A binder for the core-binding (CB) domain-containing protein from Marinobacter faces a surface rich in charged and polar groups, which give up water when they are covered. At this site, the target's helices present Arg49, Glu52 and Arg53 along with the nonpolar Phe37 and Val45, while its loops add Asp39, Lys40, Lys41, Met46 and Arg86.

Target sequence: MSKSPFLQSVRTEIRTKQYSYRTEKTYLYWVRQFILFNDKKHPEVMGNREIERFLNHLAVNRGVSPATQNQALCAIIFLYKNVLKREIENLHYKMSKTPRRILFATLLPPSY

Starting antibody Fv: VH: QVQLVQSGAEVKKPGASVKVSCKASGYTFTKHQMNWVRQAPGQGLEWMGEIGPLTGKTYYDEKFQGRVTMTRDTSISTAYMELSRLRSDDTAVYYCARLSPKGYHSFDYWGQGTTVTVSS VL: DIQMTQSPSFLSASVGDRVTITCRASQSVSKGLAWYQQKPEKAPKRLIYKASTLSSGVPSRFSGSGSGTEFTLTISSLQPEDFATYYCQQNQYSPLTFGQGTKLEIK

Predicted starting complex, target first:
């Protein structure tokens, strides 16, 4: 449960858009991680530099999957577009890459 | 009132290191990123890097990667910039500058500057 | 890195003149542009941020305009205390970069 008035405003906007509870939980997680990564700066004073640094960190330092990085990106775009009413343009960041599949992994049943 | 007070002038030999301090007062130190900018004699301003005083995360200009280290001590509201393997072209005035809270990545307060002279 | 180019590098003008200094970015920085004034042996002072917003305590004779790649600083009626060096700074992208400066001297 977030105590931050700002994070409560993000939650409210997610619910106004009628997103699922799972999407709400995921978006709030990434918004919180983005804020913590950037010295707890308020998102209204952040921009391309902070977003690009965070996305690069996910790809390079944390090694997240492309799907996970895209999930974080979607949360941040939602934050700026819908909550802060700002367009974020021309993001330059390093794309996460799918780890190379090993032959052993392709022999496992899909249900794993 | 916001103040950034830097350490005094330094004279160094090539190959040495210098550590400049910047003591902040008049605001909550951990709420504003600190930046370092230098100015060689008769030259313009050159951004060196930044540090988030709460997290300690740093971002350096590529030109200084491997030679610069920015740190802070939150208990005394002080930021530090250390430059190693000094060369004569590192002779400059070094400034700390506070990131503006509402001015979007501009610098609203600057230290008085610290002259570092590197002579052979 | 985004290169910031100011013009002119040097300007000679009289008290009362209208002066305009331009700053060009090598790629769009949207409104992520600030202007600083620096007098000899002093730290820079911020005049303008977000391209056109006047900093607190800065006289209204200073104004900024522009977006994207082209920006201007205008002083509508030059005063004796305005003779200084002026720098633009882009702060949309890392690394932060400054223009080379414009020295404004008395004619």
């Amino acid at each position: 449960m977030s105590k931050s008035p700002f994070l409560q405003s993000v939650r409210t906007e997610i619910r106004t858009k009628q997103y699922s509870y799972r999407t709400e939980k995921t978006y709030l997680y990434w918004v919180r991680q983005f804020i913590l990564f950037n010295d707890k700066k308020h998102p209204e004073v952040m921009g391309n530099r902070e977003i690009e640094r965070f996305l690069n960190h996910l790809a390079v330092n944390r090694g997240v999957s492309p799907a996970t990085q895209n999930q974080a990106l979607c949360a941040i775009i939602f934050l700026y577009k819908n909550v802060l009413k700002r367009e974020i343009e021309n993001l330059h960041y390093k794309m996460s890459k799918t780890p190379r599949r090993i032959l052993f992994a392709t022999l496992l049943p899909p249900s794993y | 009132q916001v103040q950034l007070v830097q350490s005094g002038a330094e004279v160094k030999k090539p190959g040495a290191s210098v550590k400049v301090s910047c003591k902040a007062s008049g605001y909550t130190f951990t709420k504003h990123q600190m930046n370092w900018v230098r100015q060689a004699p008769g030259q313009g301003l050159e951004w060196m890097g930044e540090i988030g005083p709460l997290t300690g995360k740093t971002y350096y200009d590529e030109k200084f990667q491997g030679r610069v280290t920015m740190t802070r001590d939150t208990s005394i509201s002080t930021a530090y910039m250390e430059l190693s393997r000094l060369r004569s072209d590192d002779t400059a005035v070094y400034y700390c500058a506070r990131l503006s809270p509402k001015g979007y990545h501009s610098f609203d307060y600057w230290g008085q500057g610290t002259t570092v002279t590197v002579s052979s | 890195d985004i290169q910031m180019t100011q013009s002119p590098s040097f300007l000679s003008a009289s008290v009362g003149d209208r002066v305009t200094i331009t700053c060009r970015a090598s790629q769009s920085v949207s409104k992520g542009l600030a202007w600083y004034q620096q007098k000899p042996e002093k730290a820079p002072k911020r005049l303008i941020y977000k391209a056109s917003t006047l900093s607190s305590g800065v006289p209204s004779r200073f104004s900024g305009s522009g977006s994207g790649t082209e920006f201007t600083l205008t002083i509508s009626s030059l005063q004796p205390e305005d003779f200084a060096t002026y720098y633009c700074q882009q702060n949309q992208y890392s690394p932060l970069t400054f223009g080379q400066g414009t020295k404004l001297e008395i004619k």

Antibody residues are marked HC (heavy chain) or LC (light chain), and numbering is sequential along each chain. All structures and binding outcomes here come from computed models of the complex, with nothing measured. Each step makes one replacement in the baseline, the best design so far.

## Step 1: HC L54R

HC L54R is predicted to be damaging. The CDR-H2 leucine lies against target Asp39 and Lys40, with a backbone hydrogen bond to Asp39. The arginine variant has no reliable binding arrangement, perhaps because its charge comes too near Lys40.

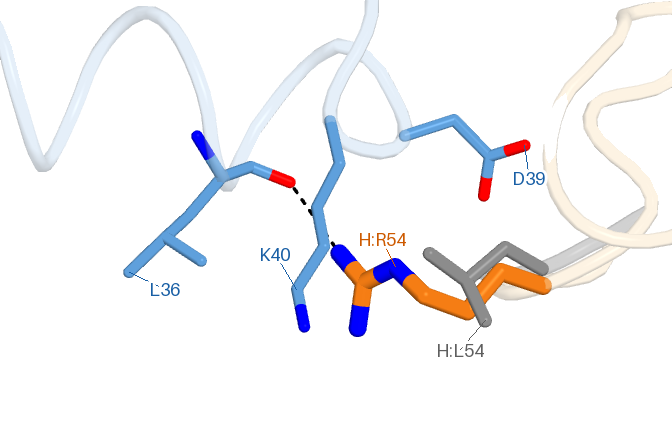
HC L54R is shown with the old side chain gray, the new one orange, and target Leu36, Asp39 and Lys40 blue. In every panel, a dashed line is a polar contact in that particular model; only those that persist from model to model count as bonds in the text.

## Step 2: HC G103Y

The HC G103Y variant is expected to be a stronger binder and becomes the baseline. Glycine at this CDR-H3 position makes no lasting contact, whereas tyrosine rests on target Met46 and Arg86 and hydrogen-bonds to the latter. The added surface apparently outweighs the loss of a hydrogen bond between HC Gln33 and target Lys41.

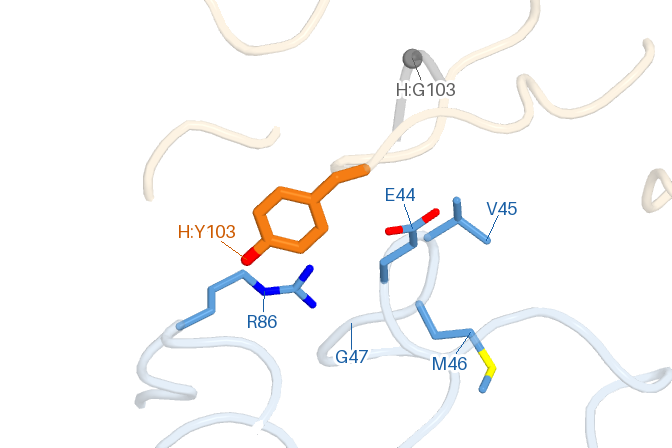
HC G103Y appears near target Met46 and Arg86, with the old binder overlaid on the new pose.

## Step 3: HC E50Q

HC E50Q is predicted to be severely damaging. The CDR-H2 glutamate forms salt bridges with target Arg49 and Arg53, and with glutamine no convincing complex emerges. Because the two side chains are nearly the same size, the missing negative charge is the likely cause.

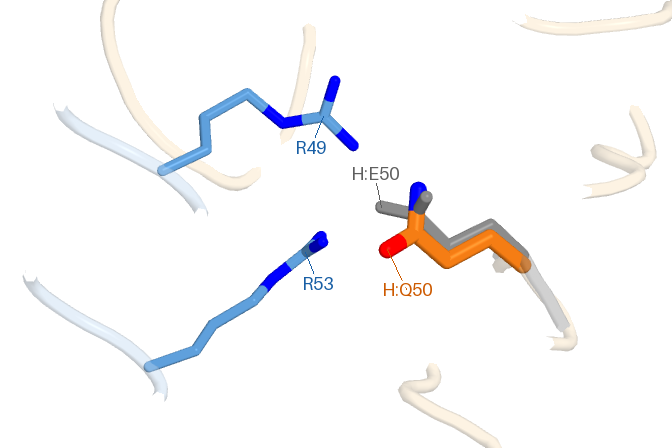
HC E50Q is overlaid on the earlier pose beside target Arg49 and Arg53.

## Step 4: LC L96R

With LC L96R, the antibody is expected to be a much weaker binder. The CDR-L3 leucine packs against target Arg49, so arginine would probably bring two positive charges together. The variant cannot be placed on the target with confidence.

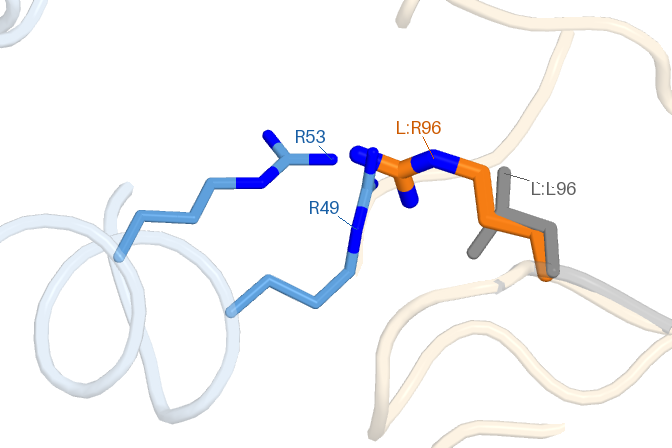
LC L96R is superimposed on the earlier pose near target Arg49 and Arg53.

## Step 5: HC G52N

HC G52N is predicted to be highly damaging. The CDR-H2 glycine only grazes target Asp39, yet asparagine leaves no dependable pose. That contact explains little; the loop may need glycine's small size or backbone freedom.

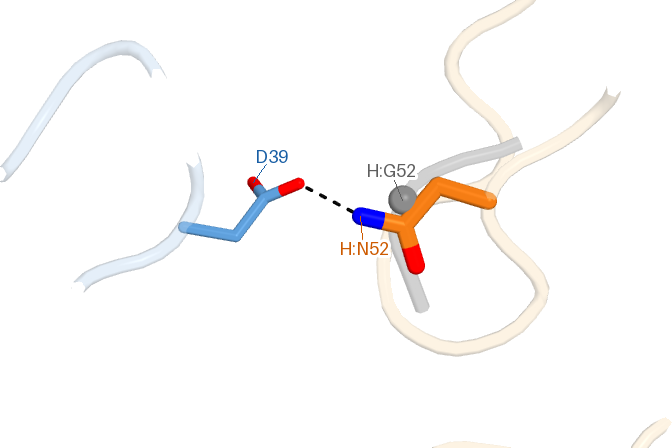
HC G52N is shown with target Asp39.

## Step 6: HC K57I

HC K57I is predicted to be tolerated, with no clear gain, so the baseline keeps lysine. Both side chains reach from CDR-H2 to target Phe37, suggesting that lysine's hydrocarbon stem matters more here than its charge.

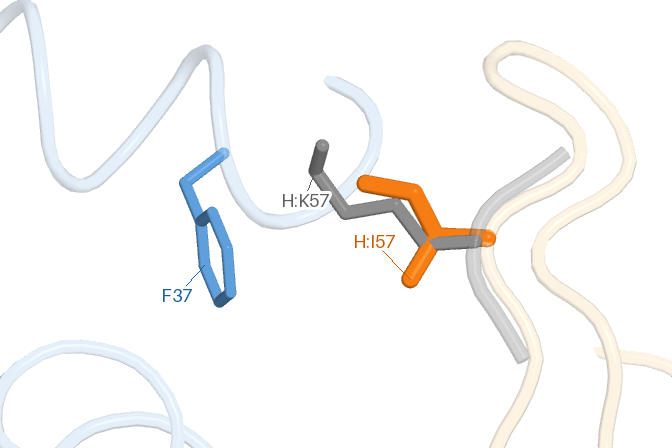
HC K57I appears beside target Phe37.

## Step 7: HC Y103F

After HC Y103F, expected binding is essentially unchanged, and tyrosine stays. Phenylalanine loses the hydrogen bond to target Arg86 but still covers that residue and Met46, and also meets target Val45 and Gly47. The ring therefore seems to supply the benefit.

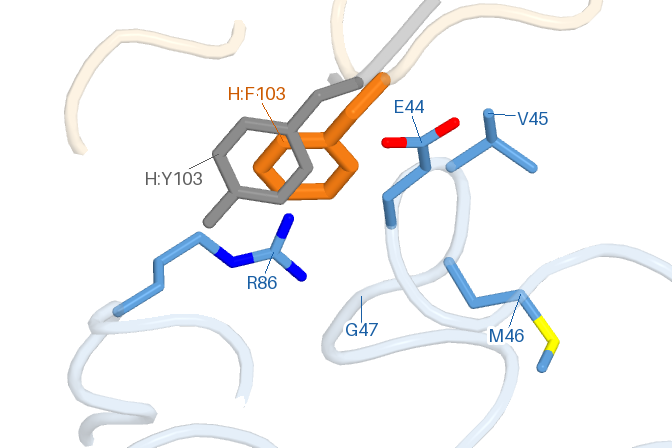
HC Y103F is shown among target Glu44, Val45, Met46, Gly47 and Arg86.

## Step 8: HC Y59R

The HC Y59R variant is expected to be a far weaker binder. The CDR-H2 tyrosine lies against target Arg53, and aromatic rings are good partners for a guanidinium group. A second arginine yields no credible complex, plausibly through repulsion.

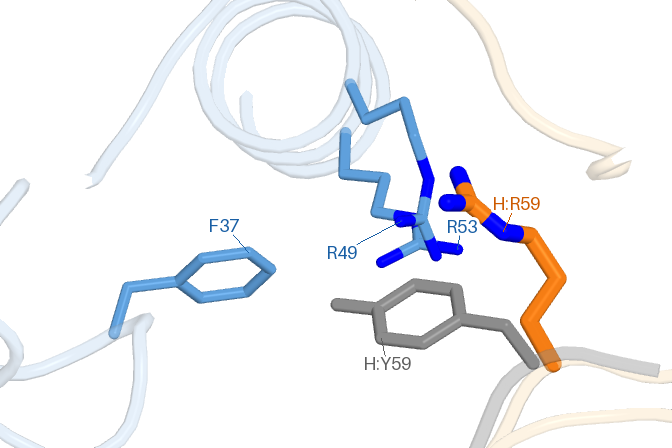
HC Y59R is overlaid on the earlier pose with target Phe37, Arg49 and Arg53.

## Step 9: HC N35G

HC N35G is predicted to be severely damaging. The CDR-H1 asparagine has no consistent target contact, so contacts do not explain why the glycine variant lacks a reliable pose. Asparagine may support the neighboring loops from within the antibody.

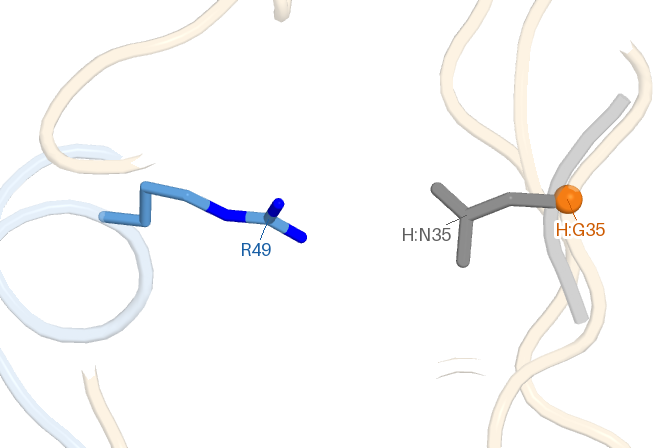
HC N35G is drawn with target Arg49.

## Step 10: HC T30V

The replacement HC T30V is predicted to be tolerated but is not carried forward. Threonine and the similarly shaped valine both merely brush target Asp39, so the hydroxyl at this CDR-H1 position appears dispensable.

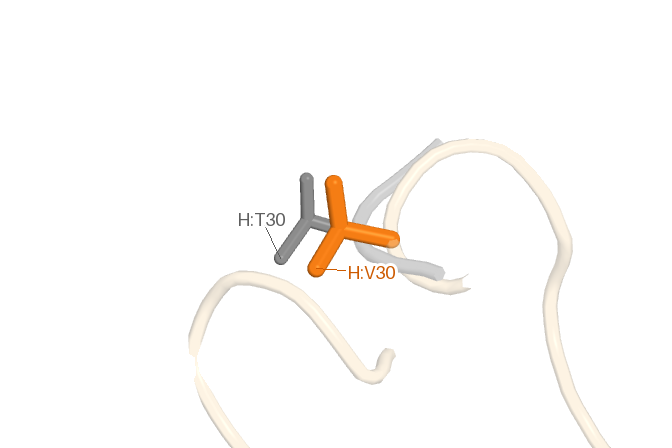
HC T30V is shown with no target residue close enough to draw.

## Step 11: LC L96K

LC L96K is expected to give a much weaker binder. Leucine's packing on target Arg49 gives way to an uncertain pose, as in step 4. Lysine and arginine are both long and positive, so charge, crowding or lost packing could each contribute.

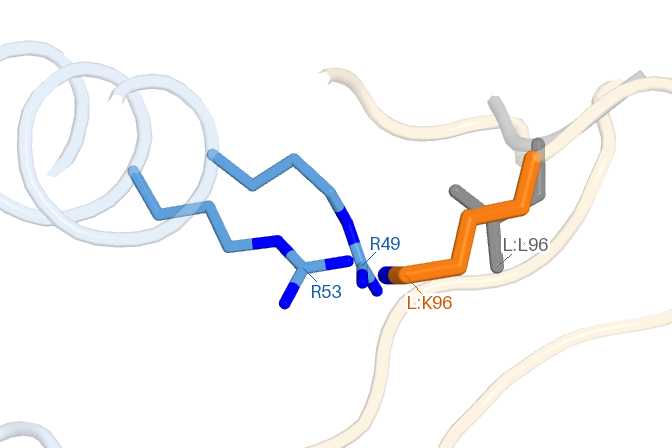
LC L96K is laid over the earlier pose beside target Arg49 and Arg53.

## Step 12: LC Y93L

LC Y93L is predicted to be damaging. The CDR-L3 tyrosine spans target Asn48, Glu52 and His92 and hydrogen-bonds to the backbone of target Asn90. Leucine, lacking both ring and hydroxyl, only skims target Asn48, Arg49 and Glu52. A new hydrogen bond between the backbones of LC Gln92 and target Arg49 apparently fails to compensate.

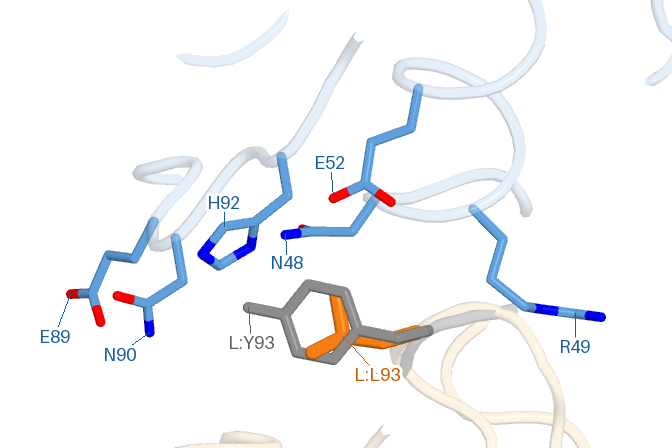
LC Y93L appears with target Asn48, Arg49, Glu52, Glu89, Asn90 and His92.

## Step 13: LC N91H

LC N91H is predicted to be neutral, and the baseline stands. Either side chain at this CDR-L3 position has only marginal contact with target Arg49, which may leave little to gain or lose.

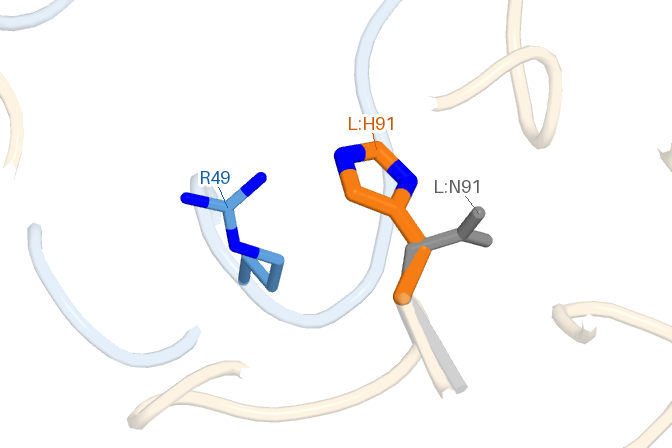
LC N91H is shown near target Arg49.

## Step 14: HC L99R

With HC L99R, a far weaker binder is expected. The CDR-H3 leucine is just within reach of target Arg49, and the arginine variant has no trustworthy pose. A longer, positive side chain probably crowds or repels that basic neighbor.

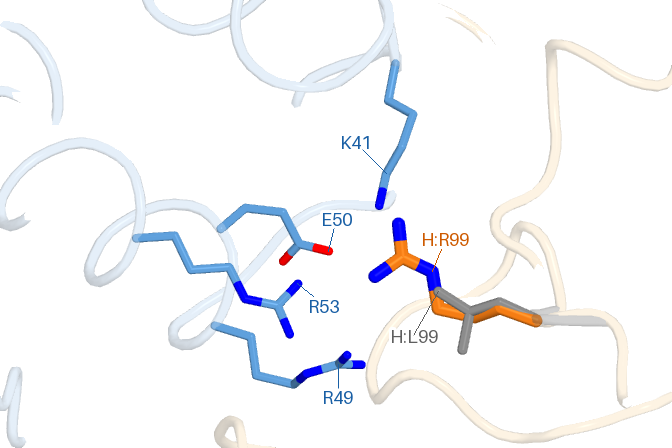
HC L99R is overlaid on the earlier pose with target Lys41, Arg49, Glu50 and Arg53.

## Step 15: HC H105S

HC H105S is predicted to be advantageous and joins the baseline. Before the replacement, the CDR-H3 histidine hydrogen-bonds to the backbone of target Val45; serine only grazes target Arg49. That arginine gains a backbone hydrogen bond from LC Asn91 and loses its salt bridge to HC Glu50. These exchanges do not clearly explain the gain, though a smaller side chain may relieve crowding.

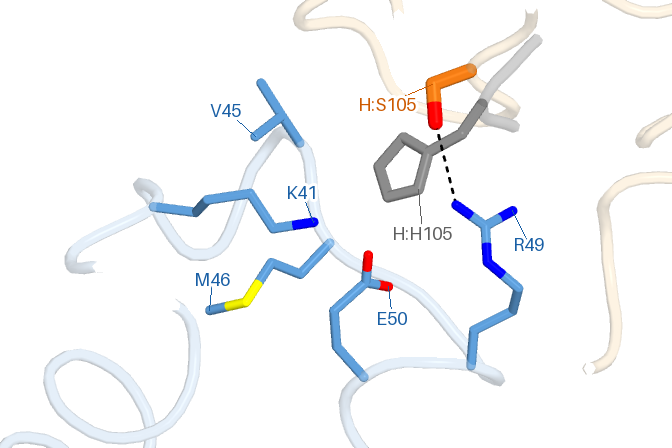
HC H105S is shown among target Lys41, Val45, Met46, Arg49 and Glu50.

## Step 16: HC Y103N

The HC Y103N variant is expected to be a weaker binder. Asparagine gives up tyrosine's packing on target Met46 and Arg86 and scarcely reaches target Val45, while LC Tyr93 loses contact with target His92. HC Gln33 and HC Leu99 gain contacts with target Lys41, and HC Glu50 regains target Arg49, but these seem insufficient to replace the ring.

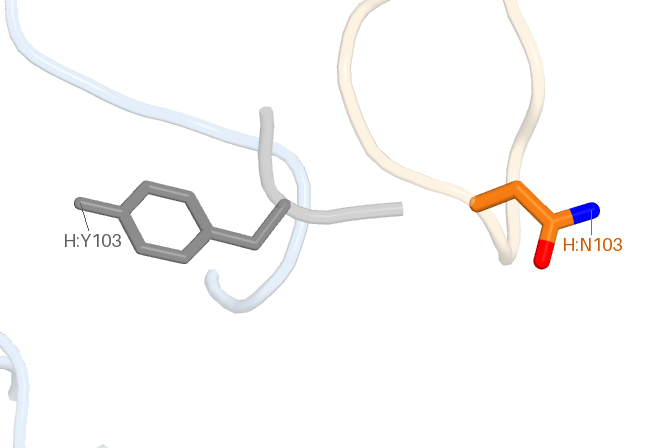
HC Y103N is shown with the old binder overlaid on the new pose and no target residue near enough to draw.

## Step 17: LC S94D

LC S94D is predicted to be strongly advantageous and is kept. The CDR-L3 serine hydrogen-bonds to target Arg53, whereas aspartate packs against target Arg49 and forms salt bridges with both arginines. Arg49 also recovers its salt bridge to HC Glu50 while losing its bond to LC Asn91. Better charge pairing is the likely source of the gain.

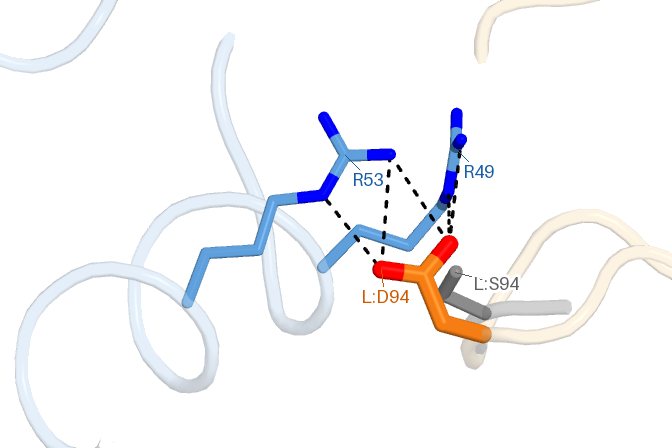
LC S94D appears beside target Arg49 and Arg53.

## The resulting design

The best design combines HC G103Y, HC H105S and LC S94D. Its interface is modelled with confidence, and it is expected to be a much stronger binder than the start.

Final sequence: VH: QVQLVQSGAEVKKPGASVKVSCKASGYTFTKHQMNWVRQAPGQGLEWMGEIGPLTGKTYYDEKFQGRVTMTRDTSISTAYMELSRLRSDDTAVYYCARLSPKYYSSFDYWGQGTTVTVSS VL: DIQMTQSPSFLSASVGDRVTITCRASQSVSKGLAWYQQKPEKAPKRLIYKASTLSSGVPSRFSGSGSGTEFTLTISSLQPEDFATYYCQQNQYDPLTFGQGTKLEIK

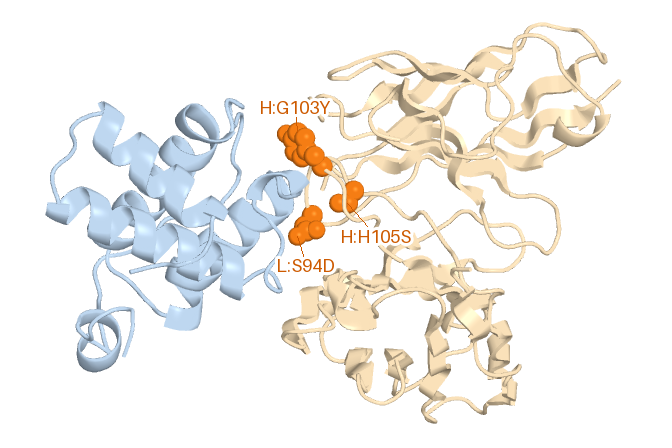
The whole final complex is shown with the target pale blue, the binder pale orange and the side chains that differ from the start as orange spheres.

The predictions favor carboxylates at HC 50 and LC 94 to pair with target Arg49 and Arg53, with LC Leu96 and HC Tyr59 packing against those arginines. They also favor an aromatic ring at HC 103 against target Met46 and Arg86, and tyrosine at LC 93 reaching target Asn90 and His92. HC Leu54 and HC Thr55 hold the target's Asp39 loop, while either lysine or isoleucine at HC 57 can cover target Phe37.

Positions with little direct contact also matter: the models prefer serine to histidine at HC 105 and favor keeping HC Gly52 and HC Asn35. The clearest thing they suggest avoiding is a long, positive side chain facing the target's basic residues, whether at HC 54, HC 59, HC 99 or LC 96.